# Shaping a minibinder against 5-formyltetrahydrofolate cyclo-ligase

Our target was 5-formyltetrahydrofolate cyclo-ligase from Lentilactobacillus, an enzyme of folate metabolism. The site combined a positively charged helix near its N-terminus with strands and loops bearing prolines and phenylalanines.

Target sequence: MSEQNLSKPQLRKIQAKKINEFFQREDAAEFITNLESRLYTDPDYLNSQIIGITLSMPGELDTSPIIKHSLQNDKQVVVPRTLPHRQMEFVLLEEDTHLSQTPFGTREPEGGEIIDKTDIDALIVPGLAFSKNHYRVGFGGGFYDRYLADFVGKSISLALPPQLYERPKWPVEPHDILVDKIIY

Starting minibinder, 68 residues: DITLPELQQDFLFNFDETGLTASQALKKLRKEYEASGLLTPESDKKLDDFLKYFLYAYAPPGVTEDDQ

A model of the two together, with the target as the first chain:
Amino acid sequence: MSEQNLSKPQLRKIQAKKINEFFQREDAAEFITNLESRLYTDPDYLNSQIIGITLSMPGELDTSPIIKHSLQNDKQVVVPRTLPHRQMEFVLLEEDTHLSQTPFGTREPEGGEIIDKTDIDALIVPGLAFSKNHYRVGFGGGFYDRYLADFVGKSISLALPPQLYERPKWPVEPHDILVDKIIY
Amino acid sequence: DITLPELQQDFLFNFDETGLTASQALKKLRKEYEASGLLTPESDKKLDDFLKYFLYAYAPPGVTEDDQ
């Protein structure tokens, strides 16, 4: 089946399967380690003091190594919490932060210090597909498109091989927000 | 049993593809799970909790699950 003829919802379903199949490959761990190393040496990451990143769900690139590396290198990490009307706030992750699971399966902090969008230096932005010209297909809610519309820090996405496209093979819409950098 | 990532993708597929309301998309998905033998009391509750949370997260101000 050609992704070129797919709607975003159809593409998302196919992408989720392809990503899970990638995780079953013998060389997946090596590729992931190399991808993470490229992040850790990237100037936009290196120069960032406050990093926003998701608490990954099963079937996504595991973000816990990136969170651990960031904390070990004197960075503060902020993680998202869902608000009404497709909005998000980012909360400082601390050792005593209590996380609860939502009905979407995501984990979110309960309480905690909300960090203003203008104080976040870089966001590690998730997605199911990325193009080399910086388009992204997210999980369908438009949460990051809304959040990134006035974000002044650096948005960075990490692309696994099944997630990377030369050009968007999906409909691009006027409100889609480009990510600043894709590491692959 | 149905995982929450699978439920989310299945719901959004029906919701985005068909133009149904959230309640209609969930009802269709529940029917598909029933036909596939995946509907248990536990997974049925997950569907209900999903709808409530979806309306919290996605709906415009003043919209309830009865309105969607």
């Amino acid at each position: 089946m050609s992704e070129q003829n797919l709607s975003k919802p159809q593409l998302r379903k196919i992408q989720a399967k392809k990503i899970n199949e990638f995780f079953q490959r013998e060389d997946a761990a090596e590729f992931i380690t190399n991808l993470e190393s490229r992040l850790y040496t990237d100037p936009d990451y290196l120069n960032s003091q406050i990093i926003g990143i998701t608490l990954s769900m099963p079937g996504e690139l595991d973000t816990s190594p990136i969170i651990k590396h960031s904390l070990q290198n004197d960075k503060q990490v902020v993680v998202p919490r869902t608000l009404p009307h497709r909005q998000m706030e980012f909360v400082l992750l601390e050792e005593d932060t209590h996380l609860s699971q939502t009905p979407f399966g995501t984990r979110e902090p309960e309480g905690g210090e909300i960090i203003d969008k203008t104080d976040i230096d870089a966001l590690i932005v998730p997605g199911l597909a990325f193009s080399k010209n910086h388009y992204r297909v997210g999980f369908g809610g438009g949460f990051y498109d809304r959040y990134l519309a006035d974000f002044v820090g650096k948005s960075i996405s990490l692309a696994l091989p099944p997630q990377l496209y030369e050009r968007p093979k999906w409909p691009v819409e006027p409100h889609d927000i480009l990510v600043d950098k894709i590491i692959y | 049993d149905i995982t929450l990532p699978e439920l989310q993708q299945d719901f959004l597929f029906n919701f985005d593809e068909t133009g149904l309301t959230a309640s209609q998309a969930l009802k269709k998905l529940r029917k598909e799970y029933e036909a596939s033998g995946l509907l248990t009391p536990e997974s049925d509750k997950k569907l209900d909790d999903f709808l409530k949370y979806f309306l919290y997260a996605y709906a415009p101000p003043g919209v309830t699950e009865d309105d969607q």

Everything that follows, structures and outcomes alike, was predicted by a structural model and, though plausible, has not been checked by experiment.

At the outset, the binder's first helix lay against target Pro9, Arg12 and Lys13. Its third helix ran along target Thr82 to Arg86 and gathered several aromatic side chains around target Phe104. Each step was compared with the best design so far, which we will call the reference.

## Step 1: Asp10Glu + Tyr53His

Asp10Glu + Tyr53His was predicted to improve binding greatly. In the third helix, histidine kept tyrosine's contacts with target Thr102, Pro103 and Phe104, but gave up Thr82 and a hydrogen bond to Glu108. In the first helix, position 10 went from a salt bridge with target Lys13 to a glancing touch.

Binder Leu4 and Pro5 left the interface, while Leu12 met target Phe104 and binder Phe13 engaged target Arg12. This reseating of the first helix may explain the gain, though neither mutation could be credited alone. The pair became the reference.

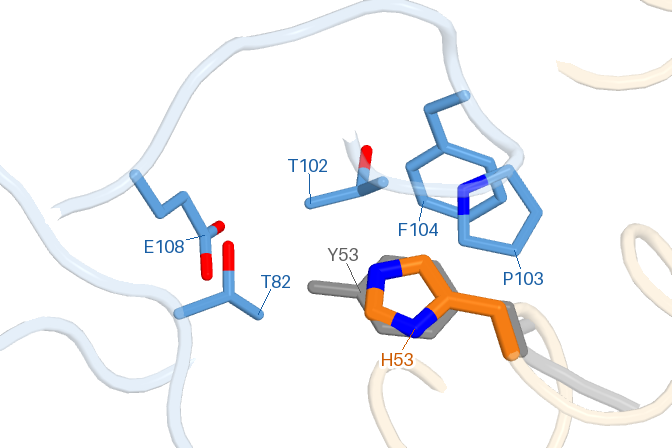
Tyr53His beside target Thr82, Thr102, Pro103, Phe104 and Glu108, with the old side chain gray, the new one orange and target residues blue. Dashes in these pictures mark polar contacts in a single prediction; only those that persist from model to model count as bonds in the text.

## Step 2: Tyr58Phe + Glu65Asp

With Tyr58Phe + Glu65Asp, predicted binding was much weaker, and the binder could not be placed reliably. Its Tyr58, ending the third helix, had rested against target Arg86, Phe104, Gly141 and Phe143, whereas its loop residue Glu65 had no lasting partner. Perhaps the hydroxyl suited those partly polar surroundings, but the loop mutation could also have mattered. Neither was kept.

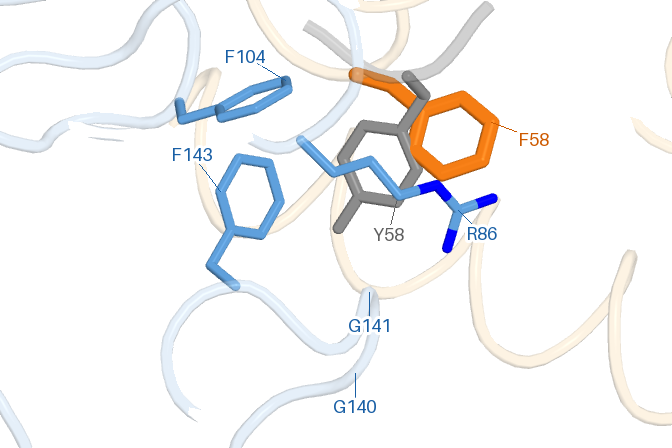
Tyr58Phe, laid onto the earlier design's pose, with target Arg86, Phe104, Gly141 and Phe143.

## Step 3: Glu10Asn + Phe15Tyr + Ala57Leu

Glu10Asn + Phe15Tyr + Ala57Leu was predicted to stabilize the complex. In the first helix, positions 10 and 15 only grazed target Lys13 and Arg86, respectively, before and after. In the third, Leu57 preserved alanine's backbone hydrogen bonds to target His85 and Arg86, and also reached Thr82, Leu83, Phe104 and Phe143.

Elsewhere, binder Asn14 met target Pro9, while binder Asp16 and Tyr56 lost hydrogen bonds to the target backbone. Leucine filling a largely hydrophobic space is an attractive explanation, although it was never tested alone. All three mutations entered the reference.

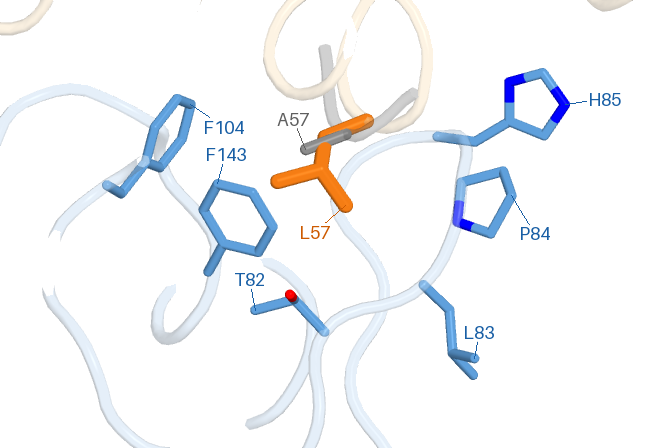
Ala57Leu among target Thr82, Leu83, Pro84, His85, Phe104 and Phe143.

## Step 4: Leu12Phe + Phe50His

Leu12Phe + Phe50His was expected to hurt badly and was dropped. Binder position 12 left target Phe104 and merely brushed Phe139, Gly140 and Gly141, while binder Phe13 lost target Ala16. In the third helix, His50 stayed against target Phe104 and added a hydrogen bond to the Pro103 backbone. That bond apparently could not make up for poorer hydrophobic packing.

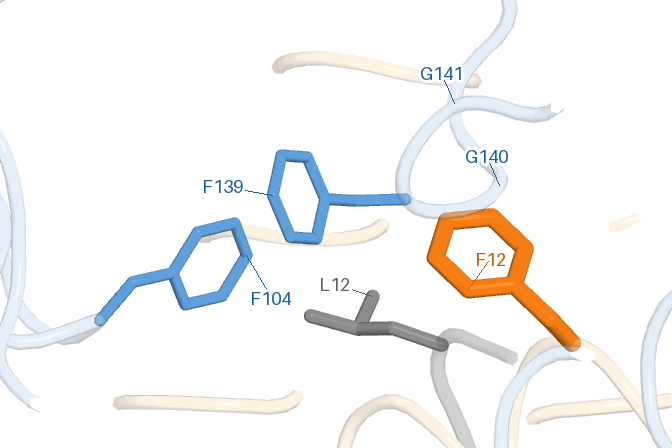
Leu12Phe with target Phe104, Phe139, Gly140 and Gly141.

## Step 5: Asn10Gln + Tyr58Glu

Asn10Gln + Tyr58Glu was predicted to destabilize the complex severely, so the reference stood. No dependable arrangement emerged. Glutamine only lengthened a peripheral binder side chain, but glutamate put a charge where a ring had met target Phe104 and Phe143. Losing that ring seems the likelier cause, even with the target's positive Arg86 nearby.

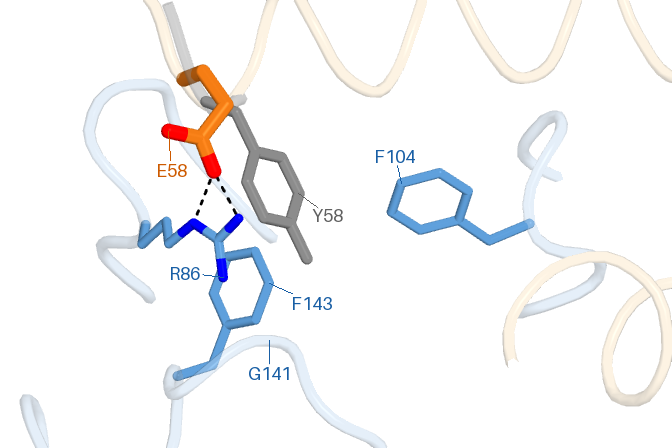
Tyr58Glu with target Arg86, Phe104, Gly141 and Phe143.

## Step 6: His53Gly + Tyr58Ile

Predicted binding was far weaker for His53Gly + Tyr58Ile, which left the binder's position uncertain and was discarded. Both original rings had touched target Phe104. Glycine offers no side chain and tends to loosen helices, and branched isoleucine cannot reproduce a flat aromatic face, so either could have contributed.

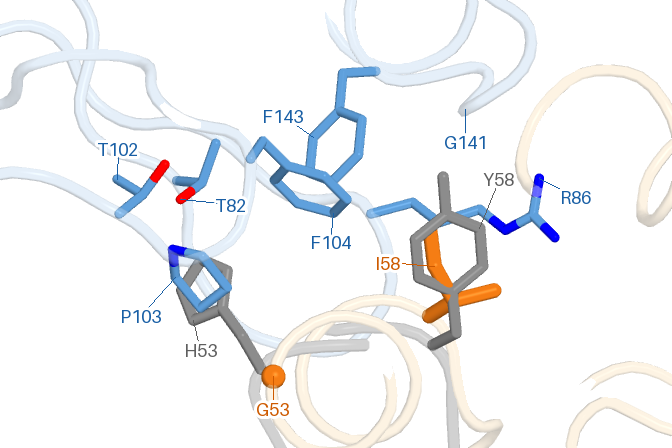
His53Gly + Tyr58Ile near target Arg86, Thr102, Pro103, Phe104 and Phe143.

## Step 7: Leu39Met + His53Tyr

Leu39Met + His53Tyr left predicted binding essentially unchanged, and the reference stayed. Binder loop position 39 had no persistent target contact with either residue. Tyr53 retained target Thr102, Pro103 and Phe104 and added hydrogen bonds to Thr82 and Glu108, while binder Asn14 lost target Pro9. Either ring therefore seemed acceptable here, which cautions us against crediting histidine alone for the first step.

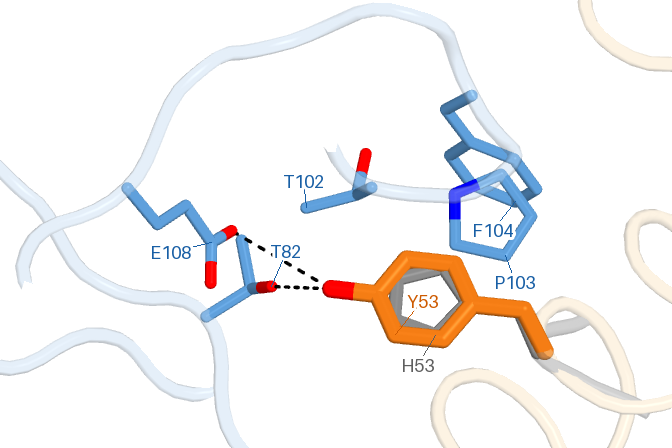
His53Tyr with target Thr82, Thr102, Pro103, Phe104 and Glu108.

## Step 8: Phe13His + Asn14Phe

Phe13His + Asn14Phe was predicted to impair binding sharply and was set aside. In the reference, binder Phe13 nestled among target Arg12, Lys13, Ala16, Leu128 and Phe139, and binder Asn14 touched target Pro9. Histidine may have been too polar for that niche, or phenylalanine too bulky beside the proline. There was no trustworthy model of the complex to tell us which.

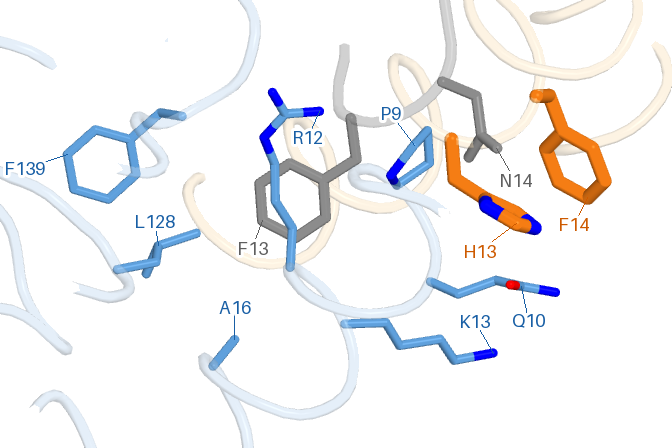
Phe13His + Asn14Phe near target Pro9, Arg12, Lys13, Ala16, Leu128 and Phe139.

## Step 9: Leu7Gln + Asp16Glu + His53Gly

Leu7Gln + Asp16Glu + His53Gly was expected to hurt greatly and went no further. In the first helix, position 7 still lacked a steady partner, and Glu16 preserved the salt bridge to target Arg86. Binder Gly53, however, scarcely reached target Pro103 and Phe104.

Binder Tyr58 also lost target Phe104, and binder Glu17 its salt bridge to target Arg12. New contacts from binder Leu4 and Asn10 apparently did not compensate. Removing the ring at 53 may have loosened the fit.

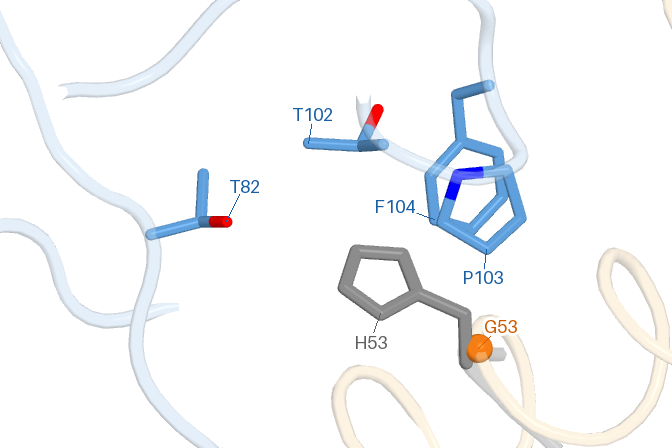
His53Gly with target Thr82, Thr102, Pro103 and Phe104.

## Step 10: Asn10Arg + Phe54Lys

For Asn10Arg + Phe54Lys, predicted binding was much weaker, with no convincing placement, and the reference held. Lysine replaced a third-helix ring that had leaned on target Phe104, and arginine brought positive charge near target Lys13. Lost packing and repulsion were both plausible causes.

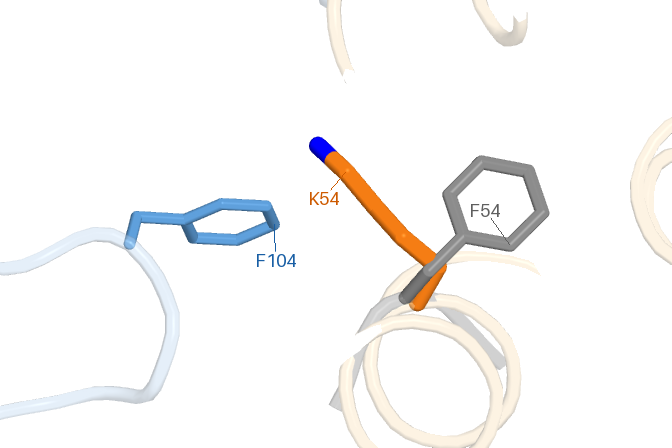
Phe54Lys beside target Phe104.

## Step 11: Phe50Tyr + Phe54Tyr + Tyr56Phe

Phe50Tyr + Phe54Tyr + Tyr56Phe was predicted to destabilize the complex greatly and was rejected. The binding geometry was unresolved, although only hydroxyl groups had changed. Binder Phe50 and Phe54 had both met target Phe104, where burying a hydroxyl might be costly. Binder Tyr56, against target Pro84, lost its hydroxyl at the same time, so the effects could not be separated.

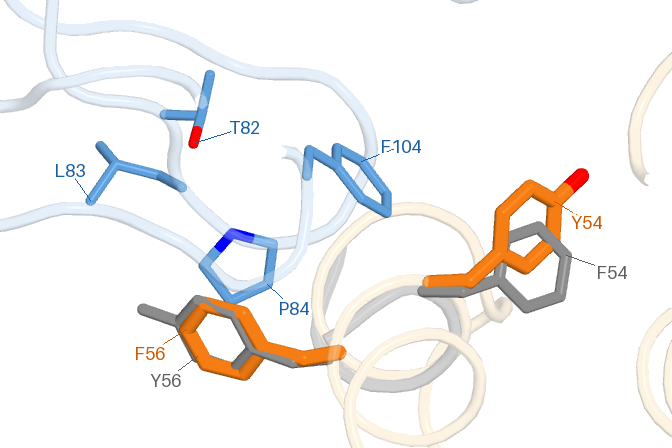
Phe54Tyr + Tyr56Phe with target Thr82, Leu83, Pro84 and Phe104.

## Step 12: Leu12Phe + Tyr56Phe

Leu12Phe + Tyr56Phe was predicted to impair binding severely and was not retained. The new rings kept their respective target partners, Phe104 and Pro84, and only binder Asn14's contact with target Pro9 disappeared. The contacts did not explain so large a drop.

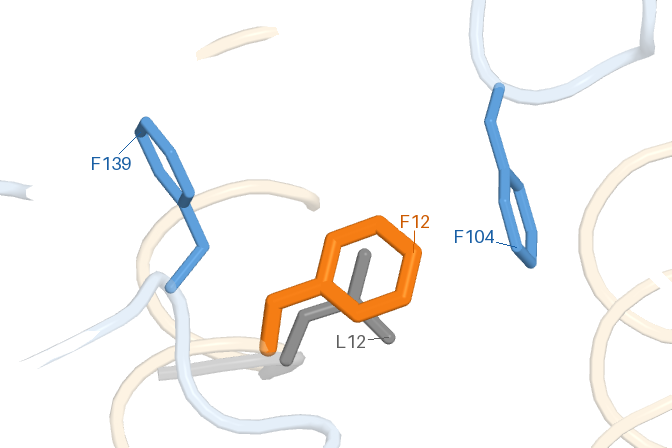
Leu12Phe beside target Phe104 and Phe139.

## Step 13: Tyr15Leu + Tyr56Ser + Pro61Tyr

Tyr15Leu + Tyr56Ser + Pro61Tyr was expected to hurt a great deal, so the reference remained. The model found no reliable fit. Binder Tyr15 had only skimmed target Arg86, but serine removed the ring against target Pro84, and tyrosine replaced a rigid loop proline against target His85. Together they may have weakened the hold on this stretch.

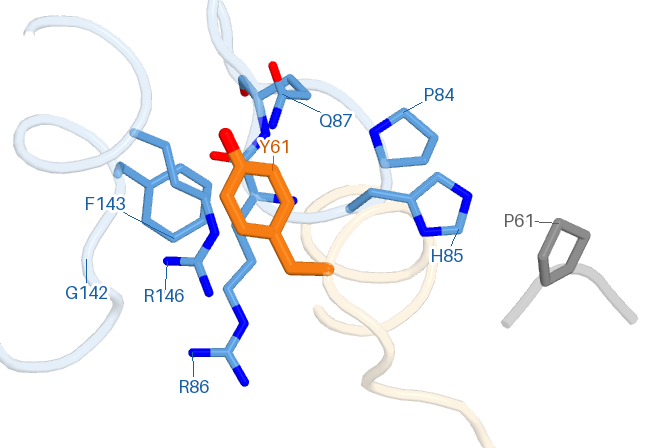
Pro61Tyr, laid onto the earlier design's pose, near target Pro84, His85, Arg86 and Phe143.

## Step 14: Asn10Ala + Asp16Glu + His53Tyr

With Asn10Ala + Asp16Glu + His53Tyr, predicted binding was far weaker and the docking uncertain, so none was kept. Binder Tyr53 had been tolerated earlier, which points toward the other mutations or the combination. Binder Asn10 had hardly met target Lys13, while a longer acid at 16 might have shifted the binder against target Arg86. That remains tentative, since glutamate kept this salt bridge in step 9.

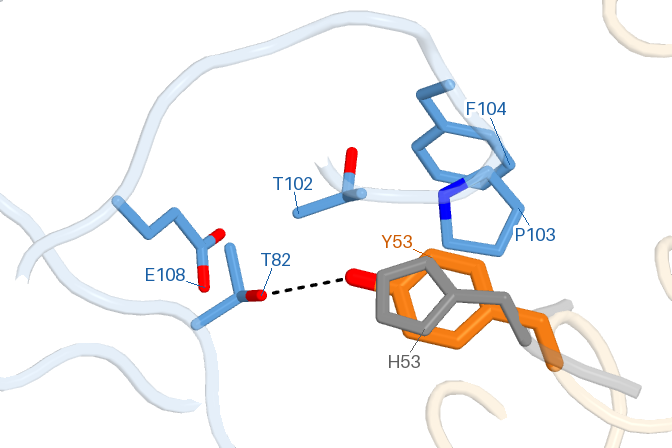
His53Tyr among target Thr82, Thr102, Pro103, Phe104 and Glu108.

## Step 15: Phe13Asp + Asp49Lys + His53Arg

Phe13Asp + Asp49Lys + His53Arg was predicted to destabilize the complex heavily and was abandoned, with no clear binding mode. Aspartate replaced the binder ring beside target Leu128 and Phe139, while long positive side chains replaced third-helix residues touching target Pro103. Those nonpolar surfaces probably suited the replacements poorly.

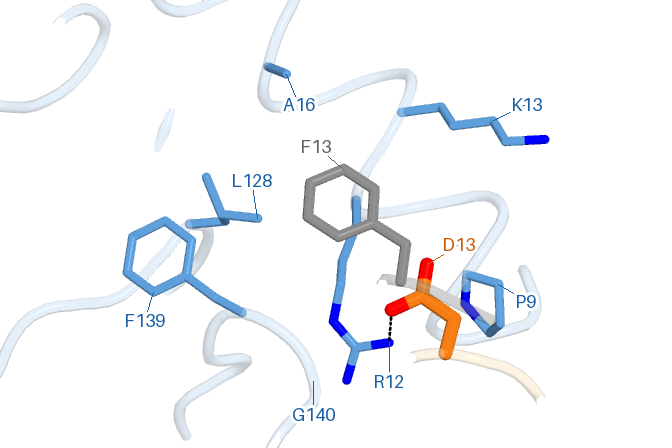
Phe13Asp with target Arg12, Lys13, Ala16, Leu128 and Phe139.

## Step 16: Asp49Met + Tyr56Ile + Leu57Asn

Asp49Met + Tyr56Ile + Leu57Asn was predicted to impair binding greatly, gave no credible complex and was not adopted. Binder Asp49 and Tyr56 had rested on target Pro103 and Pro84, respectively. Asparagine put a polar amide where leucine had met target Leu83, Phe104 and Phe143, a likely cost, although any of the three could have contributed.

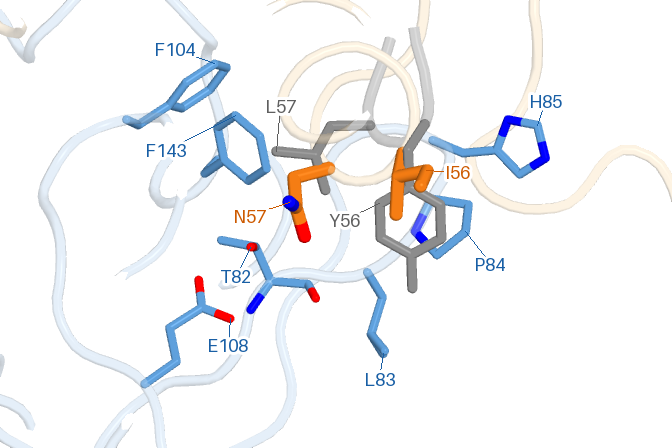
Tyr56Ile + Leu57Asn, laid onto the earlier design's pose, near target Leu83, Pro84, Phe104 and Phe143.

## The resulting design: Asp10Asn + Phe15Tyr + Tyr53His + Ala57Leu

The best design came from step 3, and its predicted binding was much stronger than that of the starting binder.

Final sequence: DITLPELQQNFLFNYDETGLTASQALKKLRKEYEASGLLTPESDKKLDDFLKHFLYLYAPPGVTEDDQ

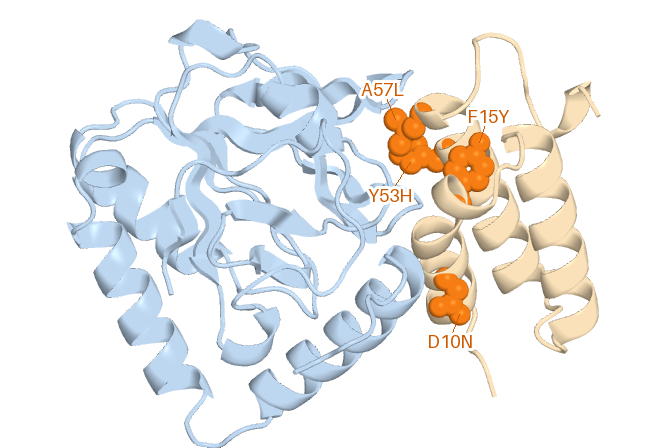
The whole final complex, with the target pale blue, the binder pale orange and side chains that differ from the start as orange spheres.

So what did this target want? The predictions favored a largely hydrophobic collar around target Phe104, formed by binder Leu12, Phe50, His53, Phe54, Leu57 and Tyr58. Position 53 accepted histidine or tyrosine, leucine at 57 combined packing with backbone hydrogen bonds, and every variant replacing Tyr58 fared far worse.

They also favored a second anchor, binder Phe13 against target Ala16, Leu128 and Phe139. Nearby, binder Asp16 and Glu17 supplied acids for target Arg86 and Arg12, while binder Tyr56 and Pro61 laid their rings against target Pro84 and His85.

Because mutations always came in groups, the lessons for single positions are inferences. With that caution, the predictions favored a binder that avoided phenylalanine at 12, glycine at 53, more polar or charged residues at 13, 50, 54 and 57, and the loss of tyrosine at 56 or 58.